The target was a glutaredoxin from Rhodophyta, with the sequence: MINNISNQDLKTLIDKHTIIVFMKGDKDLPRCGFSNTVIQILNRFNINYHTINVLENNNIRQRIKIYSTWPTIPQVYIKGEFIGGADIMMDLYQNHQLHEIIEKAINE

The starting binder was a nanobody (VHH), numbered sequentially like the target: QVQLQESGGGLVQAGGSLRLSCTTSGFDISTFVLSWFRQAPGEEREFVGAILPTAGYTYYADSVKGRFTISRDNAKNTFYLQMNSLKTEDTAVYYCAAAAARLTLEDIEKGSAYWGQGTQVTVSS

The predicted pose of the binder on its target:
């Protein structure tokens, strides 16, 4: 993990993965309820996604908020596009809109 | 060139309402995260709320949830902050901001987001 990540490094990392989540904790041990919500939603789709544990790197934690102009963690990116955090992911999931977004991203 | 300009600020009595507009040019707002921030004297700029391009979902700071509503009019390249039940602690300079949901390298080099110049909202008791 790069300890002094630039915004350009963040873009490279984000673009490298179809789905990437900046979260508190890991896939196996989320460290906050909001991060757990995102992981539980994504696990319903039986898909590969990458996670970055921002508790391990305060530089990434602060820079990703600047990068997105979004004040909270978790942050979900699909095909390089900022989708939102836990509340938005839950709304998309409950309204059956997240399926279409993920299917488009996987098939492109 | 990309421009954002706030309007609609002013003096309002506590309990009253005010609608701010952010008129934009130079980009298609339909693919941008459109945000409002505010800054009171001597304080850091704080997030107020945003509307996302994904299905038009909105997200608000706890301090304004239920009182403020963000909306947009893509045909007019304008987005709005409707402020109801105003309190004296809402007094601040309000800024609109826009960031592409998918940032390019060029966007990042310019600071990621575009910002307006600010409009003063003063809530008197």
């Amino acid at each position: 993990m790069i300890n002094n990540i630039s915004n350009q490094d963040l873009k490279t990392l984000i673009d490298k993965h179809t789905i990437i989540v900046f979260m508190k904790g890991d896939k196996d041990l989320p460290r906050c309820g909001f991060s757990n919500t995102v992981i539980q939603i994504l696990n319903r789709f039986n898909i590969n996604y990458h996670t970055i544990n921002v508790l391990e790197n305060n530089n990434i934690r602060q820079r990703i908020k600047i990068y997105s102009t979004w004040p909270t963690i978790p942050q979900v990116y699909i095909k390089g596009e900022f989708i939102g955090g836990a509340d938005i992911m839950m709304d998309l999931y409950q309204n059956h809109q997240l399926h279409e977004i993920i299917e488009k991203a996987i098939n492109e | 060139q990309v421009q954002l300009q706030e309007s609609g600020g002013g003096l309002v009595q506590a309990g009253g309402s005010l609608r701010l507009s952010c008129t934009t040019s130079g980009f298609d707002i339909s693919t941008f995260v459109l945000s409002w921030f505010r800054q009171a004297p001597g304080e850091e700029r704080e997030f107020v709320g945003a509307i996302l391009p994904t299905a038009g979902y909105t997200y608000y700071a706890d301090s304004v949830k239920g009182r403020f509503t963000i909306s947009r009019d893509n045909a007019k390249n304008t987005f709005y902050l409707q402020m109801n039940s105003l309190k004296t602690e809402d007094t601040a300079v309000y800024y609109c901001a826009a960031a592409a949901a998918r940032l390019t390298l060029e966007d990042i080099e310019k600071g990621s987001a575009y910002w307006g110049q600010g409009t003063q909202v003063t809530v008197s008791s």

All structures and binding outcomes were computed, and none was tested by experiment.

The predicted binding call for L103E was a large loss against the starting design. In CDR3, L103 had rested against target Y67 and made a backbone hydrogen bond to target K11. The candidate could not be placed reliably, possibly because a charge was poorly tolerated beside the aromatic ring.

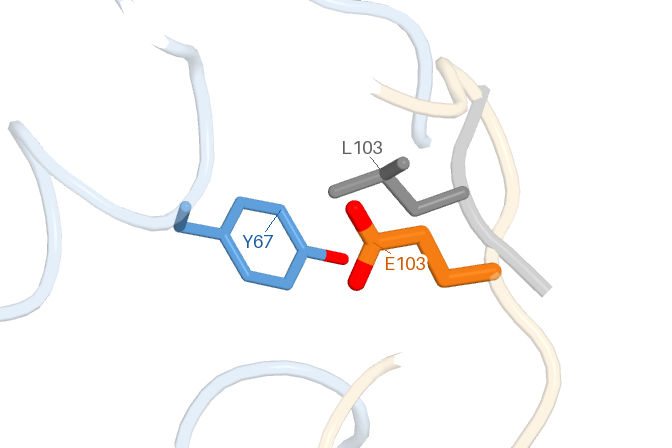
L103E near target Y67, with the old side chain in gray, the new one in orange and the target residue in blue. Here and below, any dashes link polar atoms that lie close in one sampled model; the discussion ignores those that don't recur across predictions.

As a result of S112D, much of the predicted affinity was lost. CDR3 residue S112 had hydrogen-bonded to the backbone of target Y67. No dependable pose emerged for aspartate, whose charge may have been costly so near the target backbone.

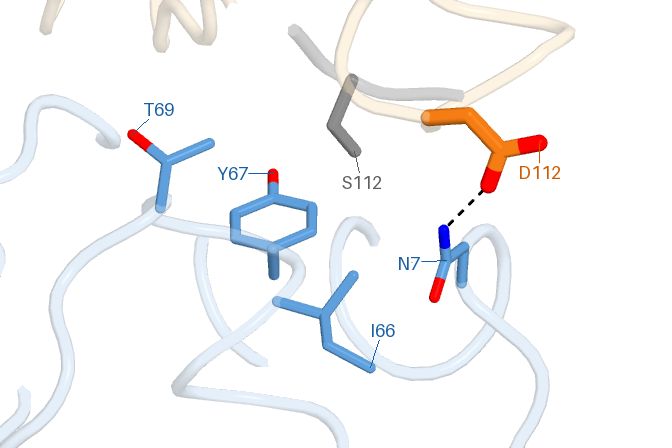
S112D beside target N7, I66, Y67 and T69.

For variant A101H, computed affinity decreased sharply. A101, in CDR3, had lain against target E81 and shared a backbone-to-backbone hydrogen bond with target F82. The candidate's binding mode was uncertain, but such close backbones plausibly left little room for an imidazole ring.

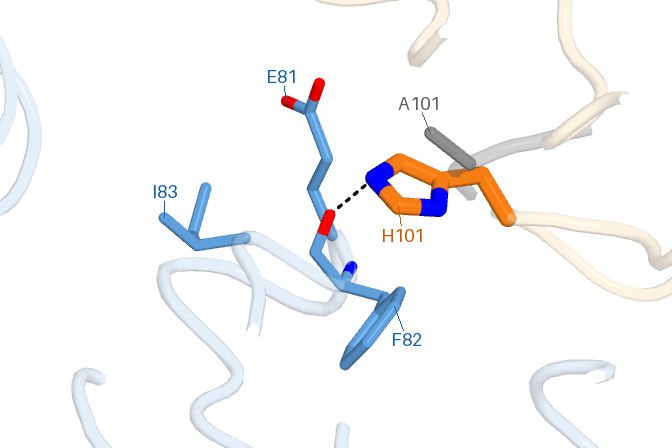
A101H with target E81, F82 and I83.

The binder bearing V33K was predicted to bind better than the starting design. In CDR1, valine had only grazed target W70 and F82, whereas lysine packed against both and hydrogen-bonded to the backbone of target S68. Its long methylene chain probably suited the aromatic rings while delivering the amine to a backbone acceptor. Although binder A50 lost contact with target W70, this candidate became the current lead.

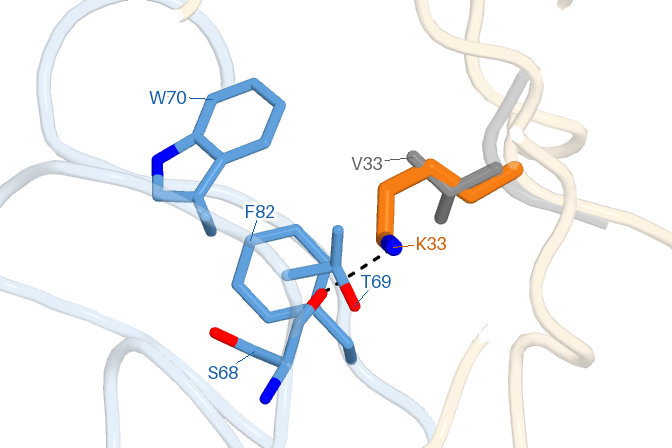
V33K among target S68, T69, W70 and F82.

Under T54I, predicted affinity fell far below that of the current lead. CDR2 residue T54 had touched target L92, and the mutant gave no trustworthy pose. Isoleucine might seem a natural partner for leucine, but the added bulk or the missing hydroxyl may have outweighed that match.

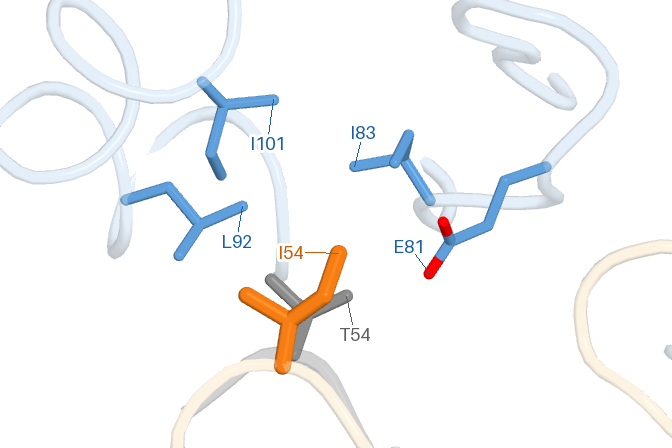
T54I near target E81, I83, L92 and I101.

The computed binding call for I108L was essentially no change. At this CDR3 position, both isomers contacted target N7, K11 and Y67, suggesting that the location of the branch mattered little. The current lead kept I108.

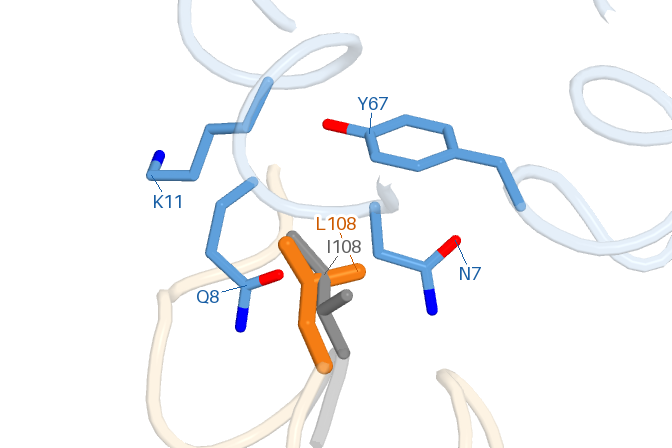
I108L with target N7, Q8, K11 and Y67.

As a result of R102Q, modelled affinity dropped steeply. In CDR3, R102 had formed a salt bridge with target D15, despite lying near the like charge of target K11. Glutamine preserved the hydrogen bond to the target K79 backbone and the packing against target G80 and E81, but lost the salt bridge. In this lead, the attraction apparently outweighed the repulsion.

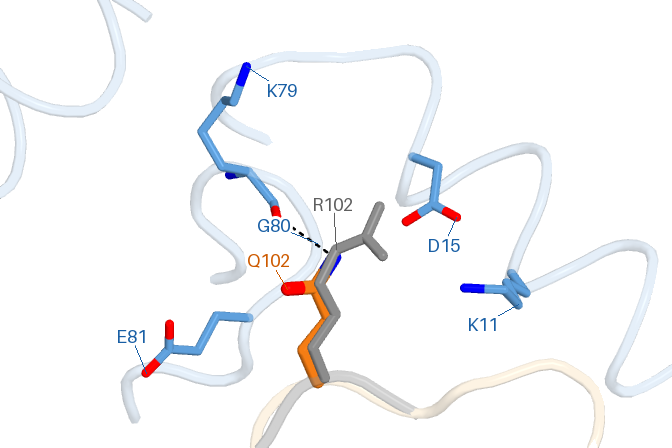
R102Q among target K11, D15, K79, G80 and E81.

Variant L103H had decreased predicted affinity relative to the current lead. Histidine retained the backbone hydrogen bond to target K11 and the contact with target Y67, and added a hydrogen bond to the latter's backbone. However, binder S112 lost its own bond to that backbone, so the new interaction may merely have displaced an existing one.

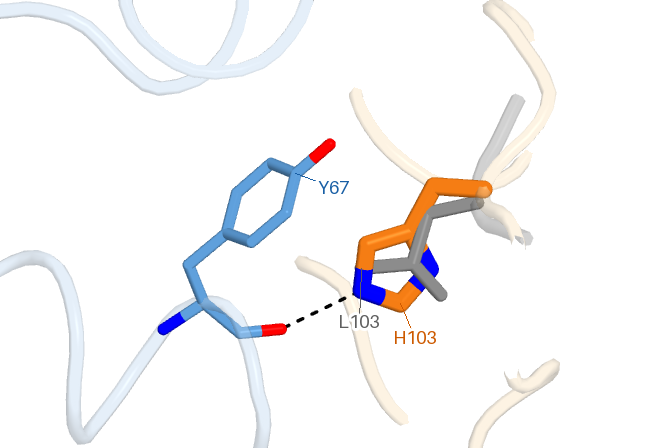
L103H beside target Y67.

The binder bearing Y59N was expected to bind far worse than the current lead. Y59, in CDR2, had spanned target W70 and D87, whereas asparagine reached only the tryptophan. A broad aromatic side chain seemed necessary to cover both.

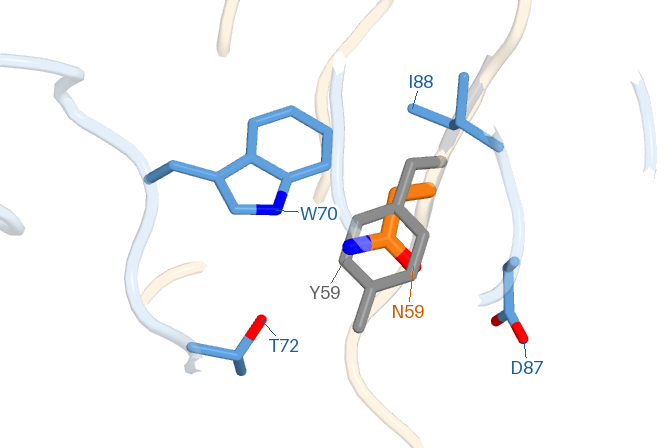
Y59N with target W70, T72, D87 and I88.

Under L103Y, computed affinity moved sharply downward. The leucine that had lain against target Y67 gave way to a larger ring, and the complex could not be modelled with confidence. Crowding may have outweighed any benefit from pairing two aromatic residues.

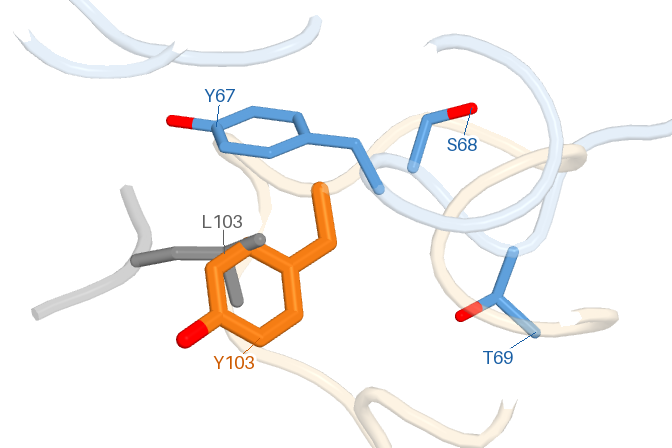
L103Y laid onto the earlier design's pose, near target Y67, S68 and T69.

The predicted binding call for K33A was a large loss. No reliable pose was obtained, but a methyl group would be unlikely to replace lysine's packing against target W70 and F82, and could not supply its hydrogen bond to the target S68 backbone.

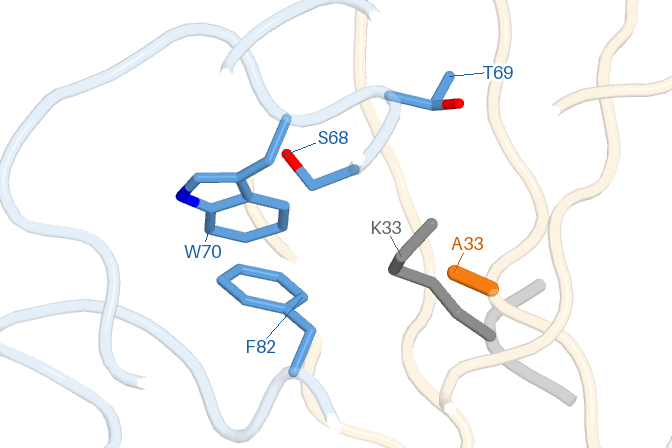
K33A near target S68, T69, W70 and F82.

As a result of R102I, predicted affinity was greatly reduced. Isoleucine offered neither arginine's charge for target D15 nor a side-chain donor for the target K79 backbone. This explanation remained tentative because the candidate's placement was unresolved.

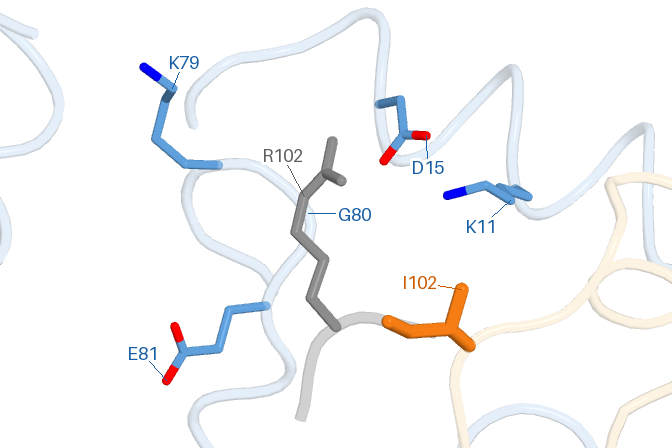
R102I superimposed on the earlier design's pose, with target K11, D15, K79, G80 and E81.

For variant S112L, modelled affinity increased relative to the current lead. Serine had touched target Y67 and bonded to its backbone. Leucine gave up that bond but packed against target N7, I66 and Y67, while binder A113 lost contact with target T69. The broader nonpolar contact probably more than repaid these losses, and S112L was carried forward with V33K.

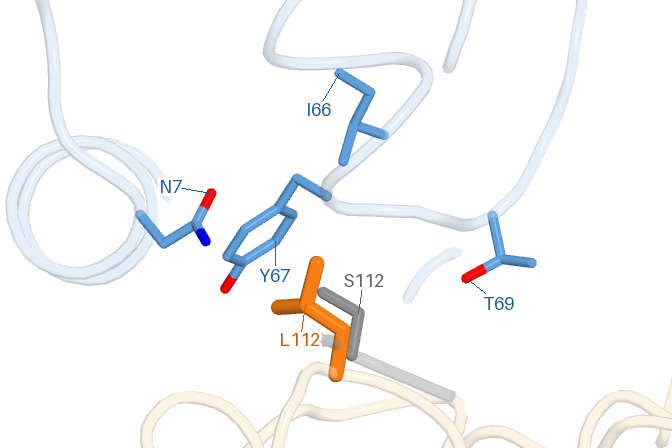
S112L beside target N7, I66, Y67 and T69.

The binder bearing A55S was predicted to bind much more weakly than the current lead. CDR2 residue A55 had made only marginal contact with target Q97, and the serine variant had no well-defined pose. The contacts did not explain so large an effect.

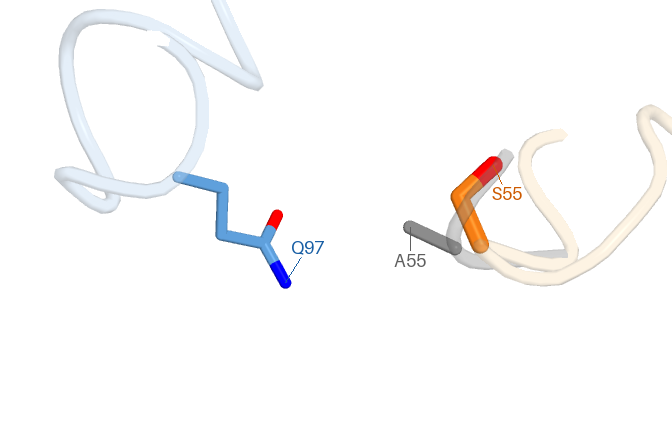
A55S laid onto the earlier design's pose, near target Q97.

Under Y57S, predicted affinity moved upward. In CDR2, tyrosine had rested on target D91, whereas serine contacted target I88, and binder T54 gained a hydrogen bond to target E81. Removing the ring may have let the loop settle more favorably. Y57S joined V33K and S112L in the current lead.

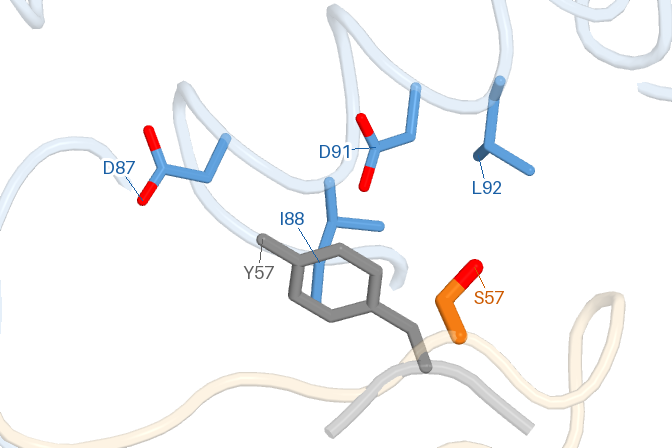
Y57S among target D87, I88, D91 and L92.

The computed binding call for Y59N, now tested in this lead, was again a large loss. Tyrosine had still covered target W70 and D87, and this time asparagine yielded no credible pose. The nearby mutation at binder position 57 had apparently not made this ring dispensable.

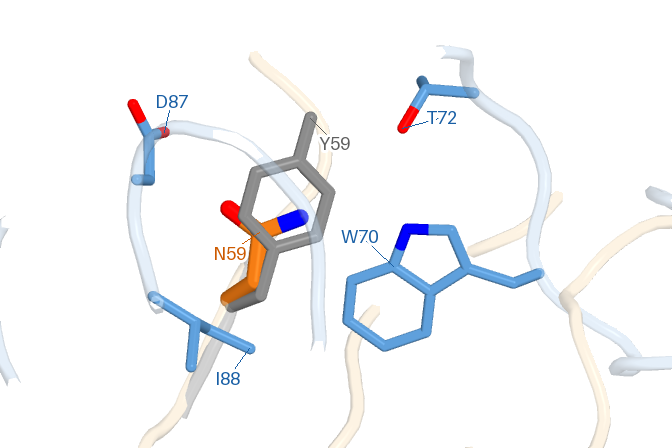
Y59N overlaid on the earlier design's pose, with target W70, T72, D87 and I88.

As a result of L103Q, predicted affinity was neither appreciably gained nor lost. Glutamine kept the backbone hydrogen bond to target K11 and the packing against target Y67, while binder Y59 picked up a contact with target I88. Set beside glutamate, histidine and tyrosine, this suggested that the site accepted polarity more readily than a negative charge or a ring. L103 was retained.

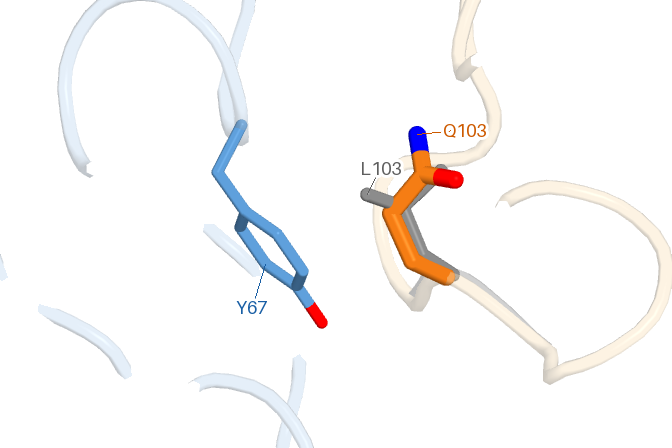
L103Q beside target Y67.

For variant K33I, computed affinity decreased greatly relative to the current lead. The candidate could not be positioned with confidence. Like valine and alanine, isoleucine lacked lysine's reach and its donor for the target S68 backbone, so hydrophobicity alone appeared insufficient beside target W70 and F82.

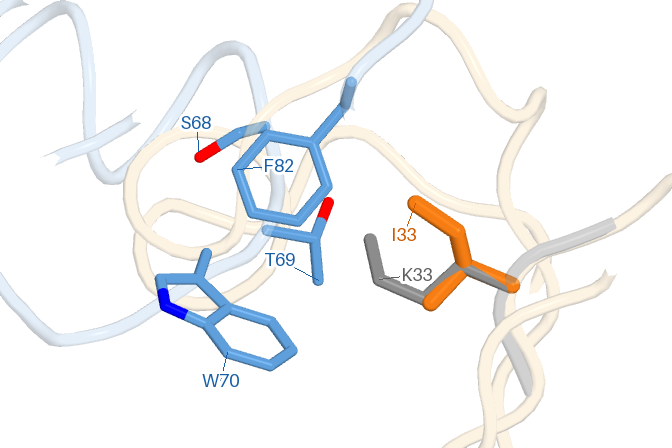
K33I superimposed on the earlier design's pose, with target S68, T69, W70 and F82.

The best design overall was V33K+Y57S+S112L, which had a confidently modelled interface and was predicted to bind far better than the start. Its sequence was: QVQLQESGGGLVQAGGSLRLSCTTSGFDISTFKLSWFRQAPGEEREFVGAILPTAGSTYYADSVKGRFTISRDNAKNTFYLQMNSLKTEDTAVYYCAAAAARLTLEDIEKGLAYWGQGTQVTVSS

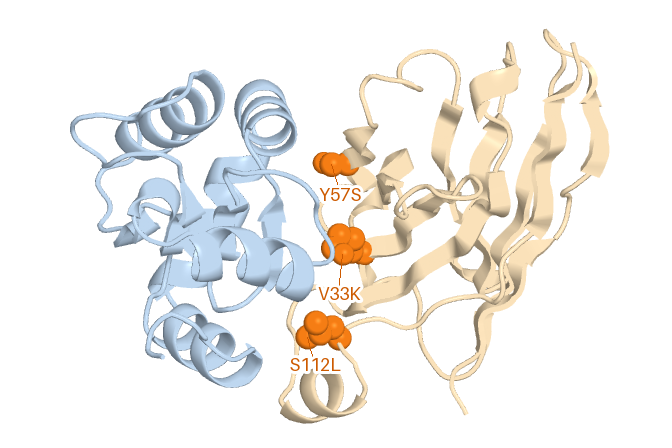
The final complex, with the target in pale blue, the binder in pale orange and the side chains changed by V33K+Y57S+S112L as orange spheres.

Taken together, the predictions favored a binder that covered the target's aromatic residues Y67, W70 and F82 and hydrogen-bonded to the nearby backbone. At binder position 33 they favored lysine, which combined packing with a distant donor, and at 59 a tyrosine spanning target W70 and D87. Binder F37, F47 and L52 also packed in this region but were not varied. In CDR2, serine was preferred to tyrosine at 57, with threonine kept at 54 and alanine at 55.

In CDR3, the predictions favored a small residue at 101, leucine or glutamine at 103, isoleucine or leucine at 108, and leucine at 112. Arginine was preferred at 102, although its salt bridge to target D15 was absent from the final model and may not fully explain that preference. The binder changes they disfavored were acidic residues at 103 or 112, rings at 101 or 103, shorter nonpolar residues at 33, neutral replacements at 102, and loss of the aromatic ring at 59.